# Refining a minibinder against a Streptomyces SnoaL-like domain-containing protein

Target sequence: MTEHPTPLHTLYGRWLEDLWNGDPSVAAEIVSPDFVGHWPDHEVHGPDGLAAAVRETHAMFDGVSFTLAVGPLVDGDMVAGRWIGSGKSRQGTARFIGNDILRARDGLFTEYWVATVVLP

Starting binder sequence: SIRLNKPAKNAKEMAEIIVEEMRRLFKDVKVDVEDKKKKGYIIVNAVILLDEDDDDDEENLYELLKALRKKGIALFVQEEEGKASLIIAIRR

Folding the sequences together gives this model.
């Protein structure tokens, strides 16, 4: 009677572990060619844009990691998750949180909304 | 006003322009520049001590961040009491 993860639960796991915690080049396996990511002050387009955003984050922090704190929650083609991030820089340990909202189609994420806050 | 419009041939020159501007704007700033060649970035790390009695510091910080974002330069900012920590990533 044990439930198994749905395809979108598995896809979000790859989003965190294989992409954000892993290798930016896997972006095209996770998001569609027409992907749009909405950051608070800019947009990121396609797998290449997403990979660049991940590379920027990995460049800013030594050993950055993101840990799932809540979810993922799946309803239809939508996924939501909340994560805690940490990384080290020359100024010390930075900690931050974020809420992910993602839309999927045909087994790939097509749209992303992120809200993030830096923790004291 | 923010002076980031000088021409830069490469990421190193852009970093130098940003560092020069931060030192012009803020009385008390510590800067460390990393050349992360394998990752393809130059990283500017800065800690700005903000003087609560100097209204210009908060406005200058706001305008600096706005100018960096307008140029498409990736940045991470953590503000605390009397201090702003910045990480600025410049694509080589």
């Amino acid at each position: 009677m044990t439930e198994h993860p749905t395809p979108l639960h598995t896809l979000y796991g790859r989003w965190l572990e294989d992409l954000w915690n892993g290798d930016p080049s896997v972006a095209a396996e996770i998001v569609s060619p027409d992907f749009v990511g909405h950051w608070p002050d800019h947009e990121v387009h396609g797998p290449d844009g997403l990979a660049a955003a991940v590379r920027e984050t990995h460049a800013m922090f030594d050993g950055v990691s993101f840990t799932l704190a809540v979810g993922p929650l799946v309803d239809g083609d939508m996924v939501a998750g909340r994560w805690i991030g940490s990384g080290k820089s020359r100024q010390g340990t930075a900690r931050f949180i974020g809420n992910d909202i993602l839309r999927a189609r045909d087994g790939l994420f097509t749209e992303y909304w992120v809200a993030t806050v830096v923790l004291p | 006003s923010i002076r980031l419009n000088k021409p830069a041939k490469n990421a190193k020159e852009m970093a130098e322009i940003i560092v020069e501007e931060m030192r012009r704007l803020f009385k008390d700033v510590k800067v460390d520049v990393e050349d992360k060649k394998k990752k393809g970035y130059i990283i500017v790390n800065a800690v700005i001590l903000l003087d609560e009695d100097d209204d210009d510091d908060e406005e200058n910080l706001y305008e600096l961040l706005k100018a960096l974002r307008k140029k498409g330069i990736a940045l991470f900012v953590q503000e605390e009491e009397g201090k702003a920590s910045l990480i600025i990533a410049i694509r080589r």

All structures and binding outcomes here are computer predictions, not measurements.

## Design 1

In the starting binder, our first parent sequence, D32 forms a salt bridge with target R90, N45 rests against that arginine, and I87 contacts target M60 and F61. Is there any binding benefit from D32S, N45L and I87L?

Result: None. Together they are a severe predicted liability. The binder cannot be placed reliably, and no single mutation can be blamed. The parent sequence stays.

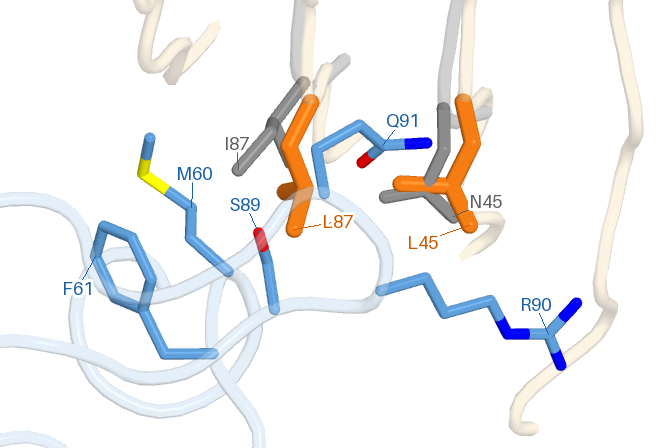
I87L and N45L near target M60, F61 and R90, with old side chains gray, new ones orange and target residues blue. Dashes in these pictures mark polar contacts in a single prediction; a bond that most other predictions lack is treated as absent in the text.

## Design 2

Binder E34 pairs with target R90, I43 touches target A59, and L75 grazes target M60. How do E34A, I43R and L75I alter the interaction?

Result: The predicted interaction is greatly diminished, and the set is dropped. R43 reaches target D62 and the backbone of A59 through F61, but A34 lets go of R90, and binder K36, K39 and A89 lose contacts. The long arginine may displace its neighbors, though its effect is not isolated.

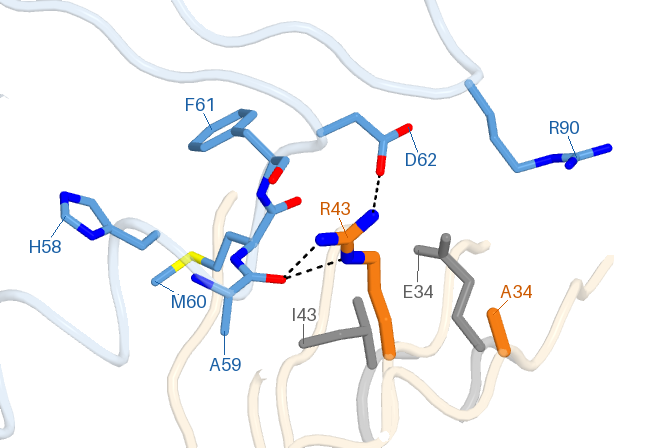
I43R and E34A beside target A59, M60, F61, D62 and R90.

## Design 3

Binder E34 engages target R90, the L86 backbone hydrogen-bonds to target Q91, and I87 lies against target M60 and F61. Could E34L, L86Q and I87Y cost the binder some grip?

Result: Yes, the modelled grip loosens sharply, and none is kept. No dependable binding arrangement emerges. Tyrosine may fit poorly against M60 and F61, but the other mutations could also be responsible.

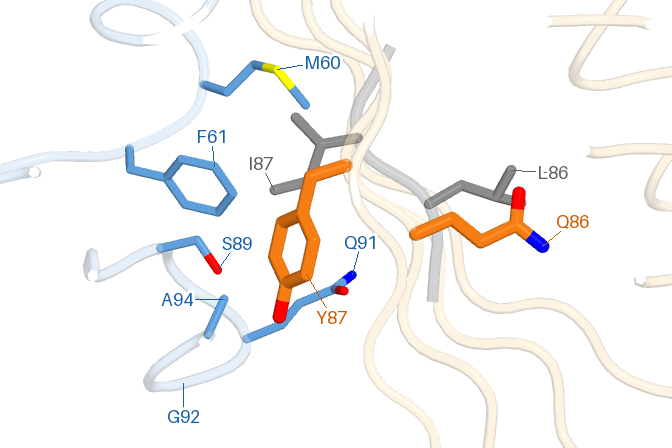
I87Y and L86Q near target M60, F61 and Q91.

## Design 4

On the binder's first strand, D32 lies against target R90 and complements its charge. Is binding better after D32L, or not?

Result: Not better; predicted binding is about the same, so D32 stays. Leucine still touches R90 without the salt bridge, suggesting that this charge pair is dispensable.

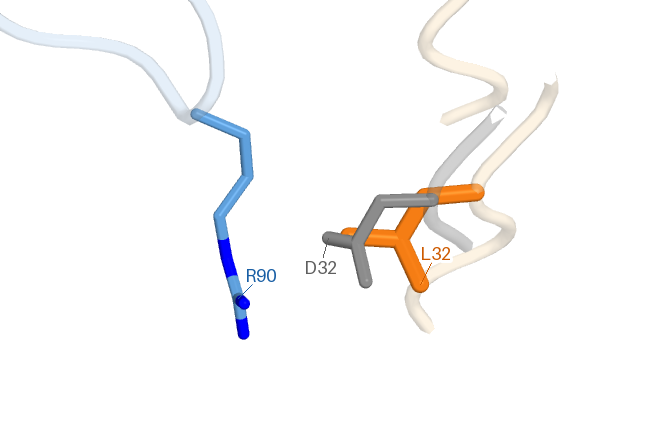
D32L beside target R90.

## Design 5

S85, on the binder's fourth strand, touches target Q91. Does S85N bring any binding benefit?

Result: No predicted benefit, and no real harm. Asparagine, also small and polar, maintains the Q91 contact. The parent sequence keeps serine.

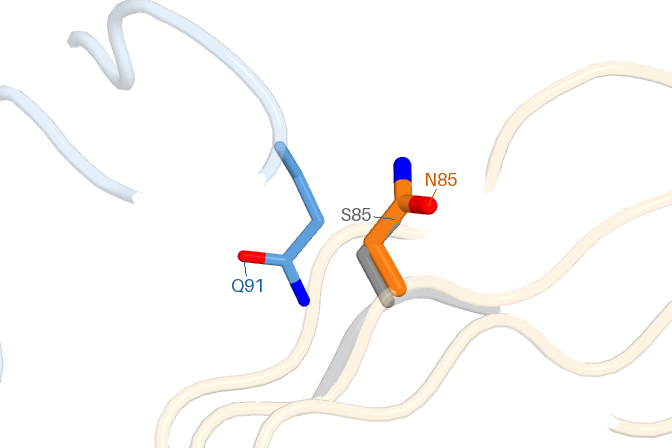
S85N beside target Q91.

## Design 6

Binder K36 bonds to the target's A59 backbone and D62 side chain. The binder's A46 backbone bonds to target Q91, while I87 meets target M60 and F61. What do K36E, A46M and I87H do to the interaction?

Result: The computed interaction is much weaker, and all are discarded. M46 keeps the backbone bond and H87 adds a hydrogen bond to Q91, but E36 loses the lysine's bonds and binder K39 detaches from target H58 and A59. An acid near D62, or a polar ring against M60 and F61, could be the cause.

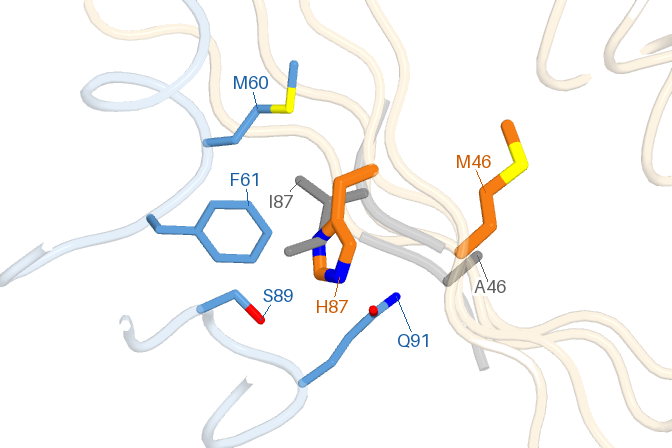
I87H and A46M near target M60, F61 and Q91.

## Design 7

Binder E34 pairs with target R90, Q78 touches target V118 and bonds to the L119 backbone, and A89 sits against target M60. Might E34A, Q78H and A89L loosen the binder's grip?

Result: Yes, the predicted grip is far looser, so the parent sequence stands. Leucine might crowd M60, but the binder's placement is too uncertain for contacts to explain the loss.

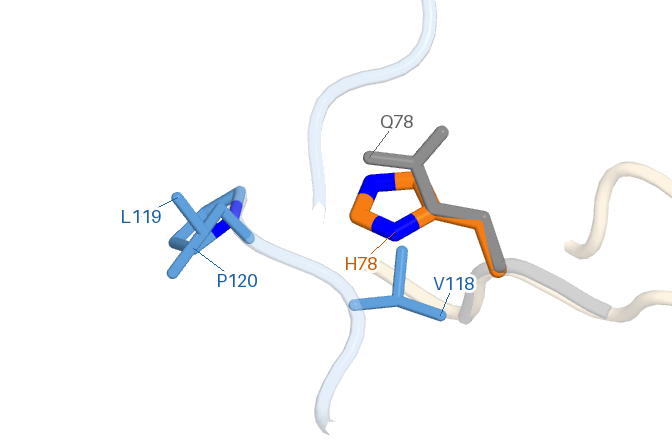
Q78H, overlaid on the parent's pose, near target V118, L119 and P120.

## Design 8

E34, on the binder's first strand, makes a salt bridge with target R90. Does E34S alone make binding better?

Result: No, it is essentially unchanged in the model, and E34 remains. Serine makes no lasting target contact, while binder K39 gains a salt bridge with target D62. Either the R90 pairing matters little or the new one compensates.

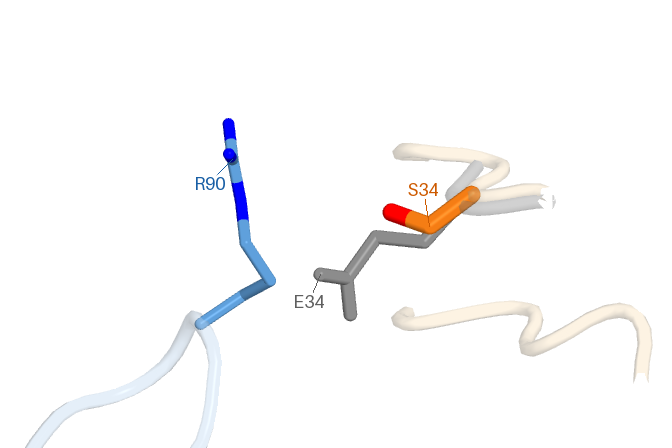
E34S near target R90.

## Design 9

Binder K36 hydrogen-bonds to the backbone of target A59 and pairs with target D62. Is anything gained from K36Y?

Result: No predicted gain, and little if any loss. Tyrosine finds no stable partner, and binder K39 releases target H58 and A59 as binder K38 comes to touch A59. These lysine bonds appear replaceable. The parent sequence retains K36.

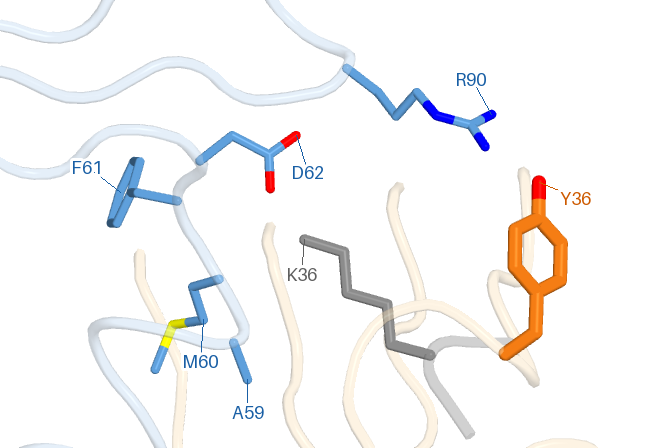
K36Y near target A59, D62 and R90.

## Design 10

F76, on the binder's third strand, nestles among target F61, A94, F96 and V118. Binder E34 and K36 pair with target R90 and D62, respectively. How do E34D, K36N and F76D change the interaction?

Result: The modelled interaction is severely diminished, and the set is rejected. D34 keeps its salt bridge, N36 disengages, and D76 touches only F61. Since positions 34 and 36 tolerate other single mutations, the likeliest cause is placing a charge in a hydrophobic patch.

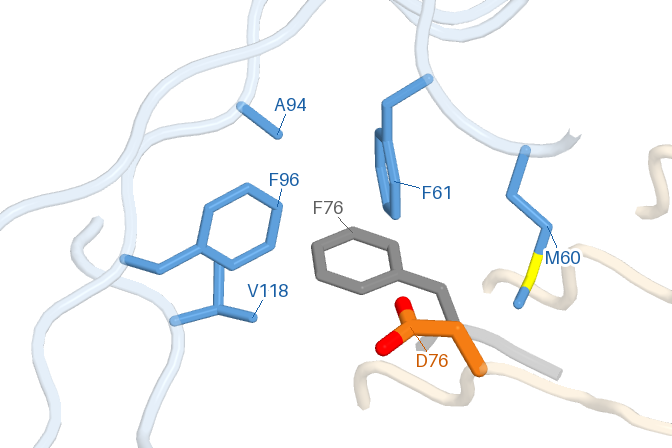
F76D among target F61, A94, F96 and V118.

## Design 11

A46, on the binder's second strand, hydrogen-bonds to target Q91 through its backbone. Could A46T cost some grip?

Result: No, the predicted grip stays much as before. Threonine preserves the bond, which needs no particular side chain, and binder K36 gains one to the backbone of target F61. The mutation is not carried forward.

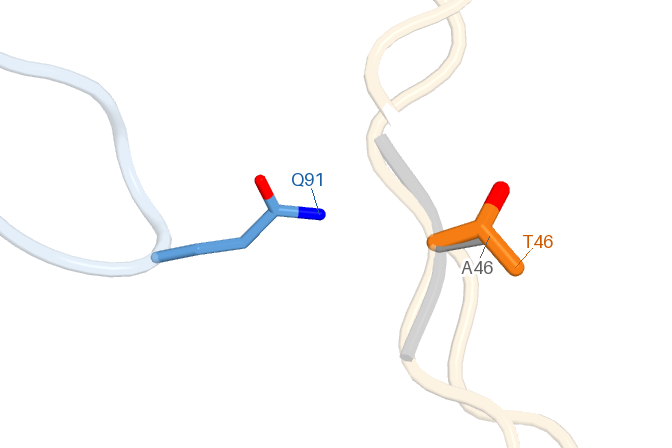
A46T beside target Q91.

## Design 12

L75, on the binder's third strand, only brushes target M60. Is binding better after L75I alone, or not?

Result: Better, yes, in the prediction, and this becomes the parent sequence. Isoleucine also only brushes M60, so the contacts do not explain the gain. The same mutation appears in design 2, showing how a helpful change can be masked by its companions.

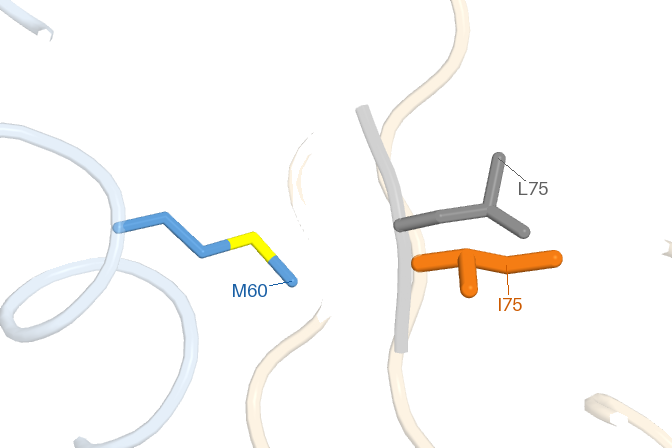
L75I near target M60.

## Design 13

In the new parent sequence, binder Q78 rests against target V118. Does Q78R offer any binding benefit?

Result: None. It is a predicted liability, so Q78 stays. Arginine still touches V118, and binder K36 and F76 gain contacts, while binder E34 approaches the like-charged target D62. A charge beside valine may be unfavorable, but the contacts give no clear explanation.

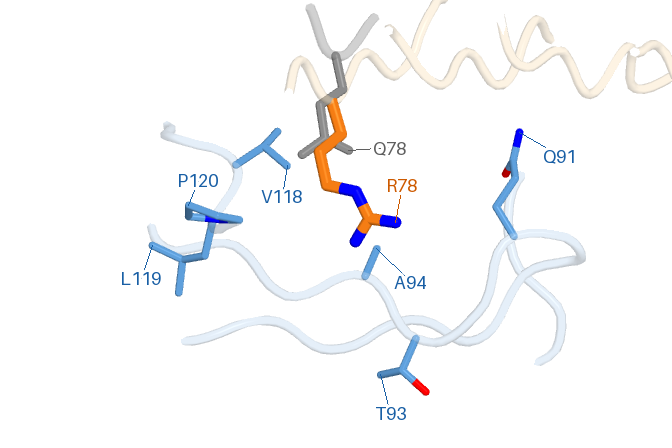
Q78R near target V118, L119 and P120.

## Design 14

Y41, on the binder's second strand, lies across R55, E56 and A59 of a target helix. How does Y41F affect the interaction?

Result: It leaves the computed interaction practically unaltered, and Y41 is retained. Phenylalanine covers the same residues, suggesting that the hydroxyl contributes little.

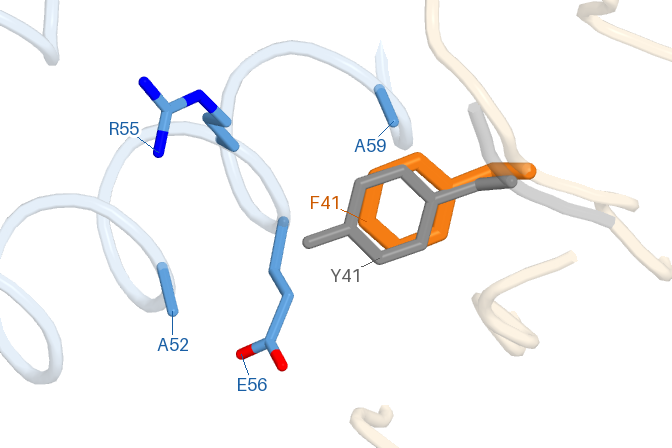
Y41F against target R55, E56 and A59.

## Design 15

Binder Y41 again starts out spanning target R55, E56 and A59. Could Y41T weaken the binder's hold?

Result: Yes, the predicted hold weakens greatly, and the mutation is dropped. Threonine reaches only A59, and binder K39 loses its bond to the backbone of target H58. Alongside Y41F, this suggests that a broad ring is needed to cover the helix.

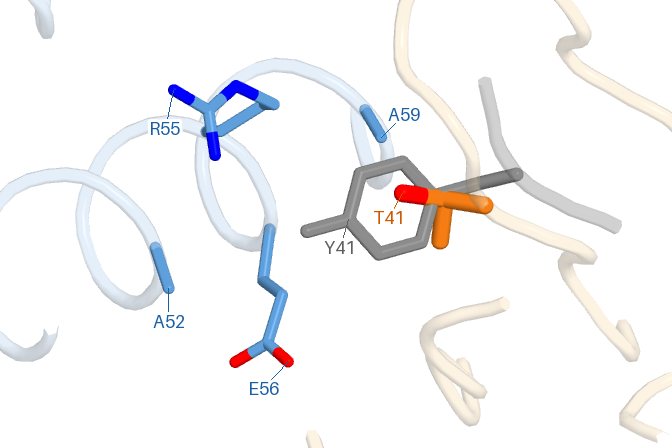
Y41T near target R55, E56 and A59.

## Design 16

Binder Y41 covers the target helix, A74 touches that helix at E56, and the A46 backbone bonds to target Q91. Is binding better with Y41M, A46M and A74L?

Result: No, it is predicted to be far worse, and the parent sequence stands. M46 keeps its bond and L74 adds contact with target M60, but M41 misses target R55. Losing the ring fits design 15, although crowding by L74 could also contribute.

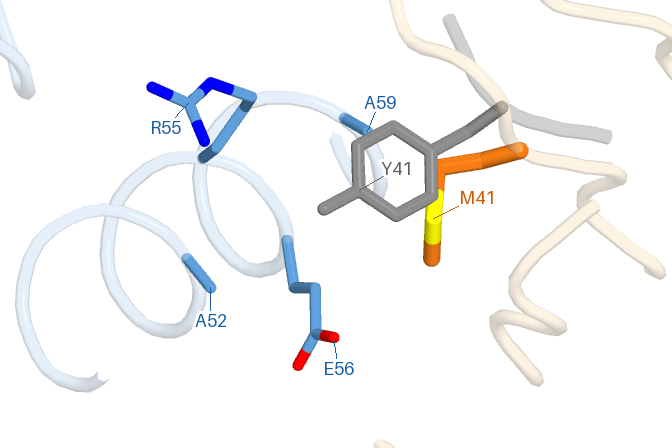
Y41M near target R55, E56 and A59.

## Design 17

In the parent sequence, binder F76 contacts target F61, F96 and V118. Is there any benefit from F76L?

Result: None. Predicted binding suffers, so F76 stays. Leucine keeps F61 and V118 but misses F96, and binder N45 and A46 lose their contacts with target R90 and Q91. Hydrophobicity alone seems insufficient without the ring's reach.

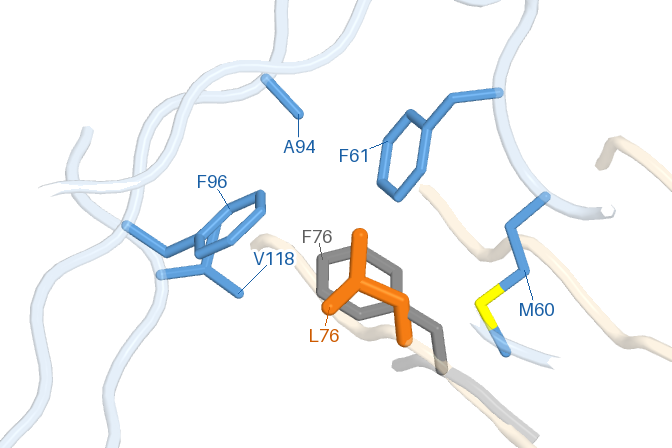
F76L among target F61, F96 and V118.

## Design 18

E63, on the binder's second helix, has no consistent target contact. Binder I75 and S85 only graze target M60 and Q91, respectively. How do E63L, I75N and S85F alter the interaction?

Result: The predicted interaction is enhanced, and all three enter the parent sequence. F85 lies against Q91, N75 still grazes M60, and L63 remains unengaged. Binder R69 shifts from target D41 to H42, and the backbone bonds from binder A46 and L86 to Q91 disappear. The ring may give Q91 a broader surface to rest on, but no mutation can be credited individually.

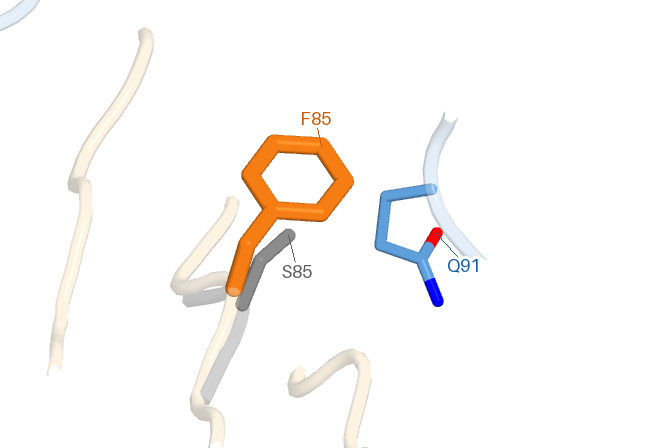
S85F beside target Q91.

## Design 19

Binder D32 forms a salt bridge with target R90. Could D32E cost the binder any grip?

Result: No, the modelled grip is about the same, and D32 stays. The longer glutamate keeps the bridge and adds packing against R90. As with D32L, the position appears tolerant.

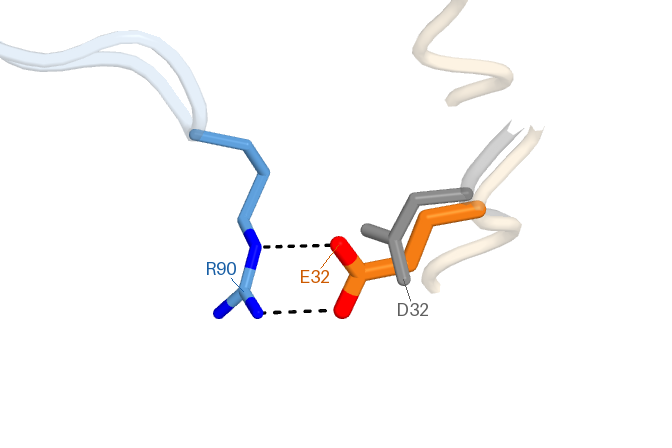
D32E beside target R90.

## What the predictions favor

The best design overall is: SIRLNKPAKNAKEMAEIIVEEMRRLFKDVKVDVEDKKKKGYIIVNAVILLDEDDDDDEENLYLLLKALRKKGIANFVQEEEGKAFLIIAIRR

It carries E63L, L75N (by way of I75) and S85F. Its interface is confidently modelled, and its predicted binding is far better than the starting binder's.

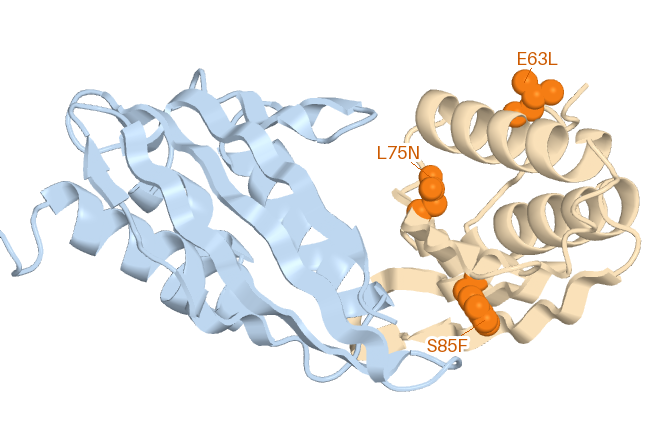
The final complex, with the target pale blue, the binder pale orange and side chains that differ from the start as orange spheres.

The predictions most clearly favor aromatic rings at binder positions 41 and 76. Tyrosine or phenylalanine at 41 covers target R55, E56 and A59, while phenylalanine at 76 spans the hydrophobic patch of target F61, F96 and V118. Beside that patch, glutamine at binder position 78 is preferred to arginine. Binder F85, against target Q91, is favored in combination with L63 and N75, and position 75 can matter despite minimal contact.

The best design also keeps compact nonpolar side chains at binder I43, A74, I87 and A89, facing target E56, A59, M60 and F61. Every design replacing one fares far worse in prediction, though always alongside other mutations, so keeping them is a precaution. The salt bridges from binder positions 32, 34 and 36 to target R90 and D62 appear individually expendable.

Above all, the predictions argue against giving up either central ring, placing charge against the hydrophobic patch, or assuming that extra hydrogen bonds will make up for disturbed packing.